Designing an antibody Fv against a YdhG-like domain-containing protein

Target sequence: MKNYAAKTIDEYIAHASKGAQPKLKELRKLIQLTIPEAEESIKWGIPFYMYHGMLGGFSVFKSHISFGLGGPRLSAKLRADLLKKGYETGAKIIQIKFNQKIPTAVIKGILKNQARINKAQKGINK

Starting Fv, numbered sequentially along each chain: VH: EVKLVESGGGLVAPGGSLKLSCAASGFTFSYYHMSWVRQTPEKRLEWVAYIYSGGSETYYPDTVKGRFTISRDNAKNTLYLQMSSLKSEDTAIYYCIRDFMALEYWGQGTTLTVSS VL: DVLMTQTPLSLPVSLGDQASISCRSSQTVQDKDGTNYLEWYLQKPGQSPKLLIYRASNRASGVPDRFSGSGSGTDFTLKISRVEAEDLGVYYCFQSLDEPDTFGGGTKLEIK

The predicted pose of the binder on its target:
């Protein structure tokens, strides 16, 4: 991850390599379509999303992008399922190579589940 | 400006209970995960509790699990730490923290002393 | 639990000296994407700890560029290129990759 002072997601994407830009734009669009009311910003040097709490973010590397930063750990089952589909994962991230399809159903599920948790928890512990 | 103000510390006998509070202001409280971190008299820091922004997910190290309960009231912008079965090793300054990918903002702390 | 070991425990310096503080973890704090979940905090006398460095090498807002973090995996270093009086206090490293999140024991930076 670069110590880069992009102030907008447009700037973040524009300074990424040409090979990365299409995938970054595609992921951004997926998040926006999945949770339209989510707030976009740059947090900690990366694109980041809030909806009644933290949803997560993404970052670009030399040969891949990583999705999930700032969220809970991925379950062992989810990581195993993603590996079978050809996606490398860390404890807190899903890696997507520039020539790899975004695992759209998985990412939508992660986002919708977190959004539901965030929204349902609003005001519950009064 | 982000502001976190802890209260409720004091002197408690071993085996006793105490509830700490933290008043938050200057940000949308319900959007952020929160933590409690304590600092012993020897100046060691120990994370002791974490709560998701909505309050449904909580996490504790084994040292306090079963004895401490973190909770939050998002309508009142307040974080809590209920402590029970207190031990002398629980003596510390307790900090309320906005936890957003790092321990971003720390309160000034409130002191618990467990002594007979 | 991930054990975080800092050396030295105490570091006496003269103003203007370079200071170097080490933090080693009992297991990697680097995730698969290469991100190091390693932070540095400074607690000045009479104050609460404050974030200095996140992800091993990124300065938090308002932190002077005389502070730099480096390292990866299990071995990390905080350097201060020219120590100033306001840099005195206790420095803590912290890992947030594996629960429970854990701190190092601290390094006290003090004037000779």
């Amino acid at each position: 991850m670069k110590n880069y002072a992009a102030k907008t997601i447009d700037e973040y994407i524009a300074h990424a390599s040409k090979g990365a830009q299409p995938k970054l734009k595609e992921l951004r669009k997926l998040i926006q379509l999945t949770i339209p009311e989510a707030e976009e910003s740059i947090k900690w040097g990366i694109p980041f999303y809030m909806y009644h709490g933290m949803l997560g973010g993404f970052s670009v590397f030399k040969s891949h992008i990583s999705f999930g930063l700032g969220g809970p750990r991925l379950s062992a089952k989810l990581r195993a399922d993603l590996l079978k589909k050809g996606y490398e994962t860390g404890a807190k991230i899903i890696q997507i190579k520039f020539n790899q399809k975004i695992p759209t159903a998985v990412i939508k599920g992660i986002l919708k589940n977190q959004a539901r948790i965030n929204k349902a928890q609003k005001g519950i512990n009064k | 400006e982000v502001k976190l103000v802890e209260s409720g510390g004091g002197l408690v006998a071993p085996g006793g209970s105490l509830k700490l509070s933290c008043a938050a202001s200057g940000f949308t409280f319900s959007y952020y995960h929160m933590s409690w971190v304590r600092q012993t008299p020897e100046k060691r820091l120990e994370w002791v509790a974490y709560i998701y922004s909505g309050g449904s997910e909580t996490y504790y190290p084994d040292t306090v699990k079963g004895r401490f309960t973190i909770s939050r009231d998002n309508a009142k912008n307040t974080l809590y730490l209920q402590m029970s079965s207190l031990k002398s090793e629980d003596t510390a300054i307790y900090y309320c923290i906005r936890d957003f990918m790092a321990l971003e903002y720390w309160g000034q702390g409130t002191t618990l002393t467990v002594s007979s | 639990d991930v054990l975080m070991t800092q050396t030295p425990l105490s570091l006496p310096v003269s103003l203007g000296d370079q200071a170097s503080i080490s933090c080693r973890s009992s297991q990697t704090v680097q995730d698969k994407d290469g991100t190091n979940y390693l932070e540095w905090y400074l607690q000045k006398p009479g104050q609460s700890p404050k974030l200095l460095i996140y992800r091993a090498s990124n300065r938090a807002s308002g932190v002077p560029d005389r502070f730099s973090g480096s390292g990866s995996g299990t071995d990390f270093t905080l350097k201060i290129s020219r120590v100033e009086a306001e840099d005195l206090g206790v420095y803590y490293c912290f890992q947030s990759l594996d629960e429970p999140d854990t701190f190092g024991g601290g390094t006290k930076l003090e004037i000779k």

Every structure and outcome described here came from computational prediction, and none was measured.

Round 1 combined VH H33I/E104T with VL D33F. The starting design had no reliable pose, so the old residues had no known partners. The variant scored below it and was dropped. It too lacked a credible placement, leaving no contacts to explain the result.

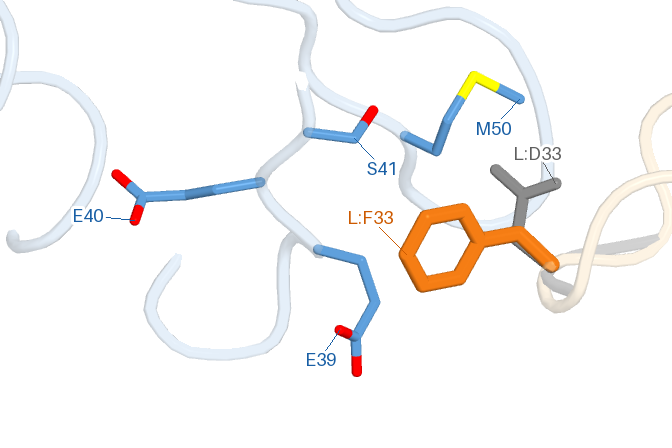
VL D33F near target Glu39, Glu40, Ser41 and Met50, with the old binder laid onto the new pose, the old side chain gray, the new one orange and target residues blue. Each close-up shows one of several predicted models, with close polar atoms joined by dashes; some don't hold up in repeat predictions, and the text doesn't count them.

Round 2 paired VL D33F with VH S53L/S56F, again with no dependable contacts for the old residues. It came out behind the start. These three hydrophobic replacements also left the binding site unresolved.

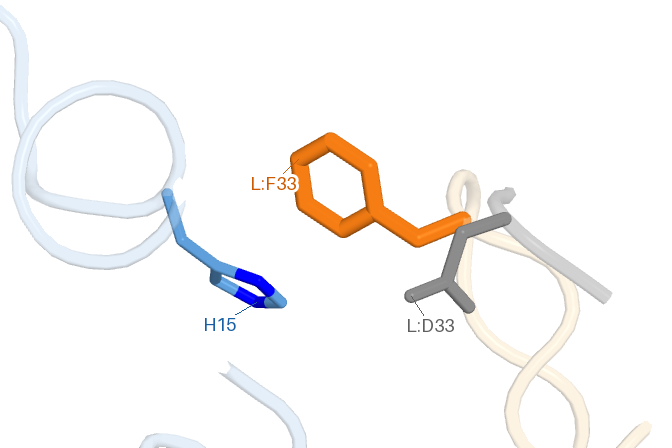
VL D33F near target His15, with the old binder laid onto the new pose.

Round 3 applied VH Y31K and VL Y54H to the same unplaced design. The pair scored above it and became the incumbent. VL His54, a framework residue, packed on target Trp44, while VH Lys31 only grazed target Glu39, Met50, His52, Gly53 and Met54. The Fv now had a modelled site, though neither replacement could be credited alone.

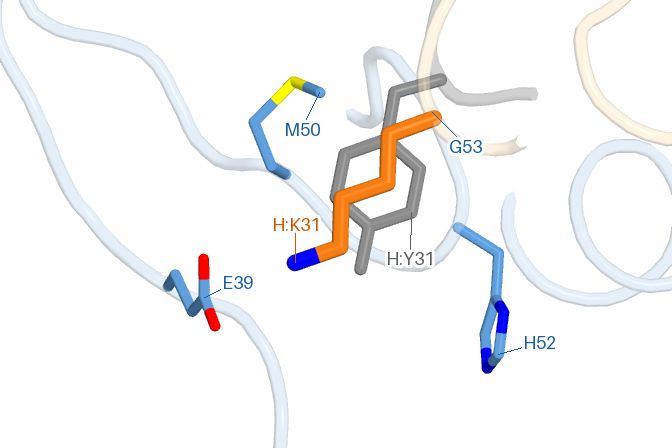
VH Y31K with target Glu39, Met50, His52 and Gly53.

Round 4 tried VH A102V and VL H54Y, the latter restoring the original tyrosine. Both outgoing residues lay against target Trp44. The design came out far ahead in the prediction and was kept. Both new side chains still packed on Trp44, VH Phe100 and VL Arg55 gained hydrogen bonds to it, and VH His33 reached target Met54, although VH Tyr52 and Met101 lost some packing. The larger pair probably enclosed the tryptophan's broad ring more snugly.

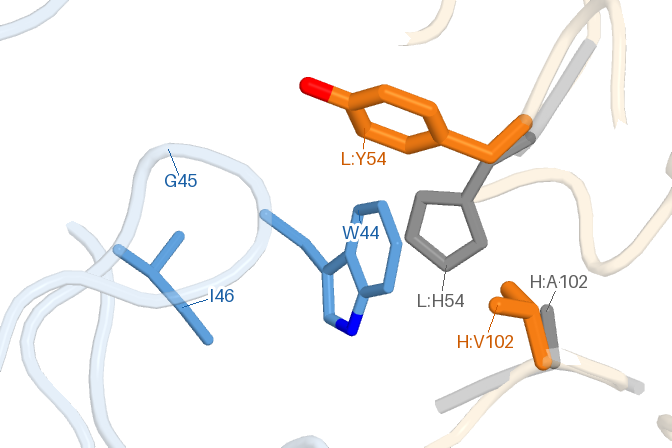
VL H54Y and VH A102V with target Trp44, Gly45 and Ile46.

Round 5 made VH G55E and VL R55T. The glycine had brushed target Lys122, and the arginine had hydrogen-bonded to the backbone of target Trp44. The result scored below the incumbent. VH Glu55 packed on target Gln121 and Lys122 and made a main-chain hydrogen bond with Ala120, but VL Thr55 no longer bonded to Trp44, and VL Asp33 lost its bond to target Ser66. New contacts at the edge apparently did not repay those losses.

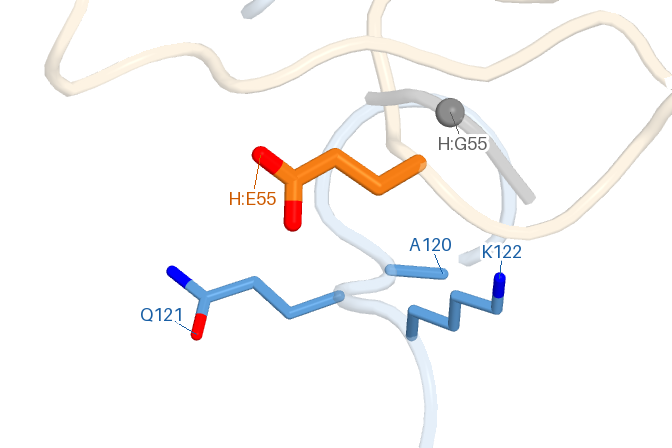
VH G55E with target Ala120, Gln121 and Lys122.

Round 6 introduced VL D31G/D98Y. Asp31 had packed on target Gly90 and Ala91 and hydrogen-bonded to the backbone of Ala91 and Lys92, while Asp98 had formed a salt bridge with target Arg73. The variant fell far behind and lost any reliable pose. One or both carboxylates may have been holding VL in place.

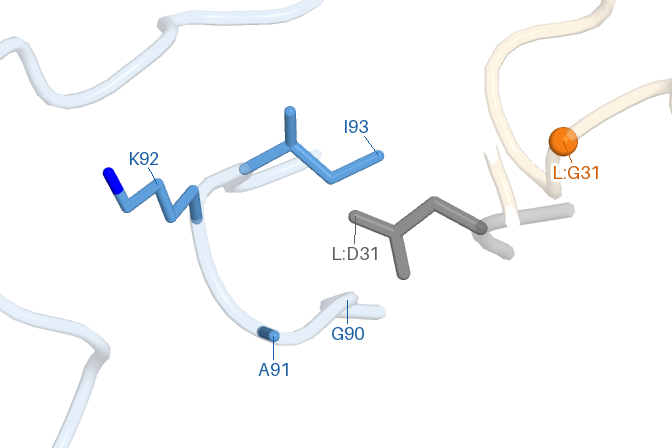
VL D31G with target Gly90, Ala91, Lys92 and Ile93.

Round 7 tested VH Y52M alone, at a CDR-H2 position that packed on target Ile117. It scored above the incumbent and was carried forward. Met52 packed on target Pro72 instead, suggesting that a flexible, nonpolar chain settled against the proline more easily than a rigid aromatic ring.

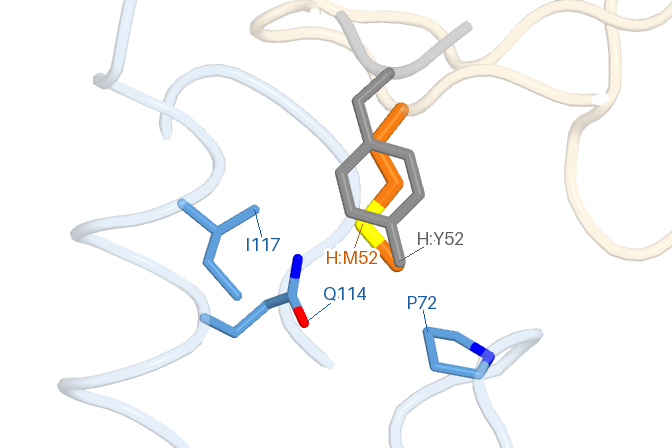
VH Y52M with target Pro72, Gln114 and Ile117.

Round 8 joined VH S56H to VL L97F. The serine had rested on target Lys122, and the leucine's backbone had hydrogen-bonded to target Arg73. This design came out behind. Both contacts survived, VL Phe97 added packing on target Ala91, and VL Asp98 gained a salt bridge with Arg73. However, VH Met52 left target Pro72 and VH Ser53 lost its bond to the backbone of target His52, so the extra bulk may have unsettled CDR-H2.

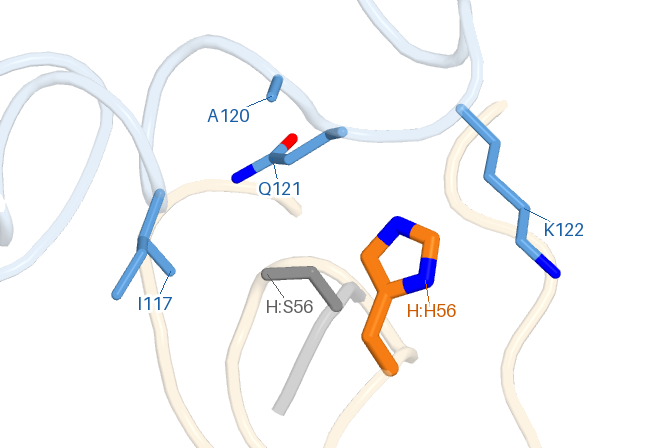
VH S56H with target Ile117, Ala120, Gln121 and Lys122.

Round 9 combined VH K31Y, a return to the starting residue, with VL K32V/D98E. In the incumbent, VH Lys31 formed a salt bridge with target Glu39 and packed on His52, VL Lys32 lay on target Thr89 and Gly90, and VL Asp98 was only in light contact with target Arg73. The variant scored above it, and all three replacements were kept. VH Tyr31 spread across target Met50, His52 and Gly53 and made a main-chain hydrogen bond with Met54. VL Val32 stayed on Thr89, and Glu98 remained marginal. VH His33 and Met101 also reached target Pro72 and Ile46, respectively. Broader packing plausibly outweighed the lost salt bridge, though no replacement was isolated.

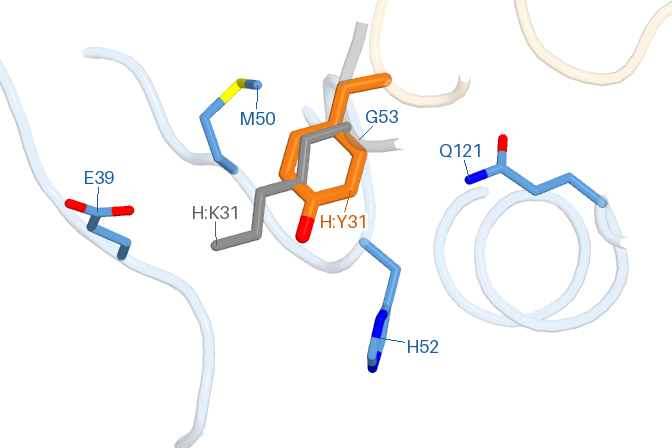
VH K31Y with target Glu39, Met50, His52, Gly53 and Gln121.

Round 10 made VH S53N and VL D31N. The serine had skimmed target Asn118 and Gln121, while the aspartate had packed on target Gly90 and bonded to the backbone of Ala91. The pair scored far below the incumbent. VH Asn53 gained a hydrogen bond to Asn118, but VL Asn31 merely grazed Gly90 and Ile93, and the pose shifted. Together with round 6, this suggested that the target's backbone NH groups here favored a charged acceptor, although Asp31 was never replaced alone.

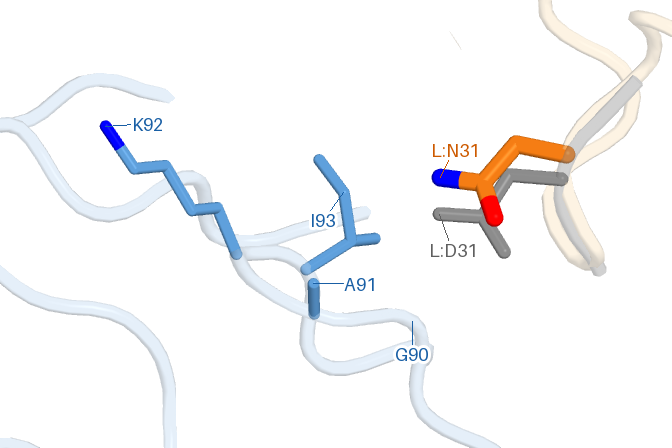
VL D31N with target Gly90, Ala91, Lys92 and Ile93.

Round 11 tested VL E99Y, where the glutamate had only a glancing contact with target Arg73. It came out about level, and the incumbent stayed. Tyr99 packed on the arginine, as aromatic rings often do, but the added contact brought no clear predicted benefit.

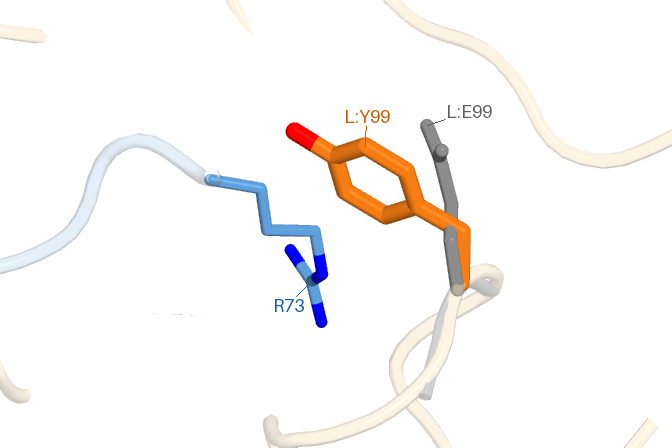
VL E99Y with target Arg73.

Round 12 made the single replacement VL D33S. The aspartate had packed on target Phe61, Ser66 and Ile93, hydrogen-bonded to Ser66, and bonded through its backbone to His64. The variant finished far behind. Ser33 kept the Ser66 bond and touched Phe61 and His64, but lost the Ile93 packing and the backbone bond, while VH Tyr31 lost its bond with target Met54. A hydroxyl alone evidently could not stand in for the longer, charged side chain.

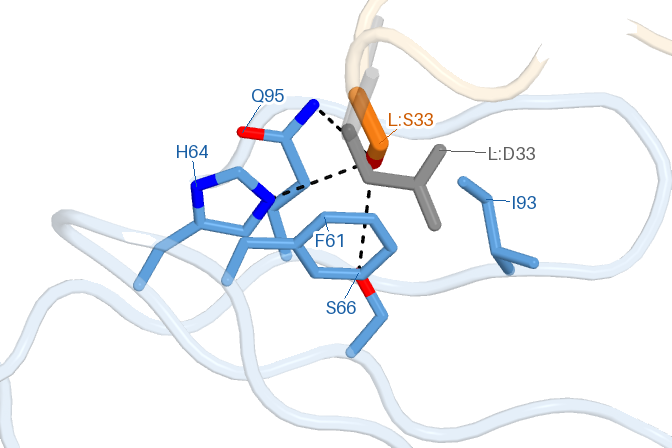
VL D33S with target Phe61, His64, Ser66, Ile93 and Gln95.

Round 13 tried VH H33G/M101F. His33 had packed on target Met54 and Pro72, and Met101 on target Trp44, Ile46, Phe48 and Gly70. The design scored far below the incumbent. Phe101 kept methionine's partners and added Met54, but Gly33 made no lasting contact, and VH Tyr31 and VL Asp33 lost backbone hydrogen bonds. VH Glu104 gained a salt bridge with target Lys43, which also came close to the like-charged VH Arg98. A gap at position 33, crowding at 101, or both could have been responsible.

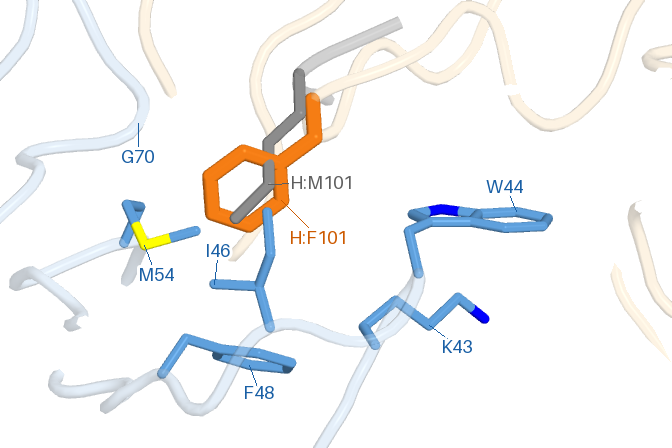
VH M101F with target Lys43, Trp44, Ile46, Phe48, Met54 and Gly70.

Round 14 tested VL D33L, again replacing the aspartate that lay on target Phe61 and Ile93 and bonded to His64 and Ser66. It came out far behind in the prediction. Leu33 packed on target Ile93 and Gln95 without either hydrogen bond, the pose shifted, and VL Asp31 left target Gly90. Since neither a small polar residue nor a similarly branched nonpolar one sufficed, the site probably needed both aspartate's shape and its carboxylate.

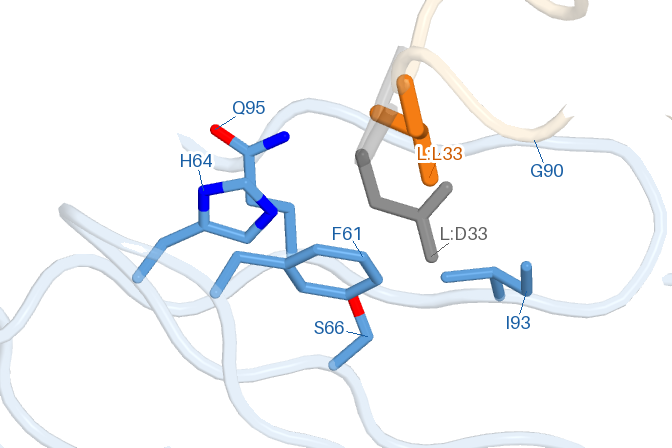
VL D33L with target Phe61, His64, Ser66, Gly90, Ile93 and Gln95.

The best design was the incumbent from round 9, which scored far above the start and had a confidently predicted interface. With two replacements reverted along the way, it differed from the start by VH Y52M/A102V and VL K32V/D98E.

Final sequence: VH: EVKLVESGGGLVAPGGSLKLSCAASGFTFSYYHMSWVRQTPEKRLEWVAYIMSGGSETYYPDTVKGRFTISRDNAKNTLYLQMSSLKSEDTAIYYCIRDFMVLEYWGQGTTLTVSS VL: DVLMTQTPLSLPVSLGDQASISCRSSQTVQDVDGTNYLEWYLQKPGQSPKLLIYRASNRASGVPDRFSGSGSGTDFTLKISRVEAEDLGVYYCFQSLEEPDTFGGGTKLEIK

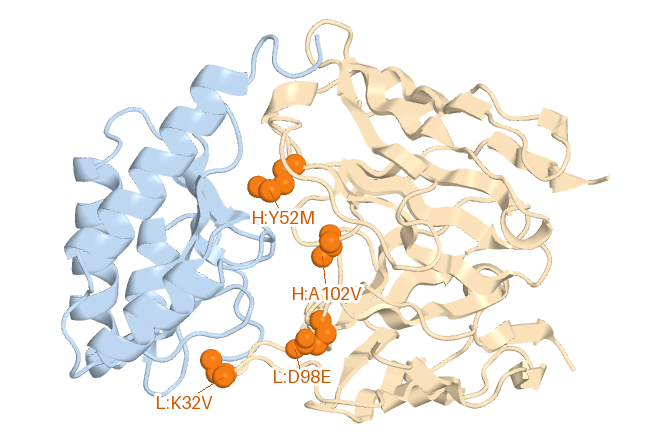
The whole final complex, with the target pale blue, the binder pale orange and side chains that differ from the start as orange spheres.

The predictions favored close, largely nonpolar packing around target Trp44, supplied by VH Met101 and Val102 and VL Leu51 and Tyr54, with hydrogen bonds from the VH Phe100 backbone and VL Arg55. The side chains of Phe100 and Met101 carried this packing onto target Ile46, Phe48 and Met54. Nearby, the preferred design had an aromatic VH Tyr31 over target Met50, His52 and Gly53, with VH His33 and a flexible Met52 against target Pro72.

On the VL side, the predictions favored aspartate at position 33, beside target His64 and Ser66, and probably at position 31, against the backbone around target Ala91. Target Arg73 was held by the backbones of VL Ser96 and Leu97 and a salt bridge from VL Asp101. The clearest thing to avoid was replacing VL Asp33. Designs that altered VL Asp31 or Arg55, or traded VH His33 and Met101 for glycine and phenylalanine, also fell behind, though always with more than one change at once. Extra bulk at VH 55 and 56 or VL 97 and 99 showed no predicted advantage in the designs tried.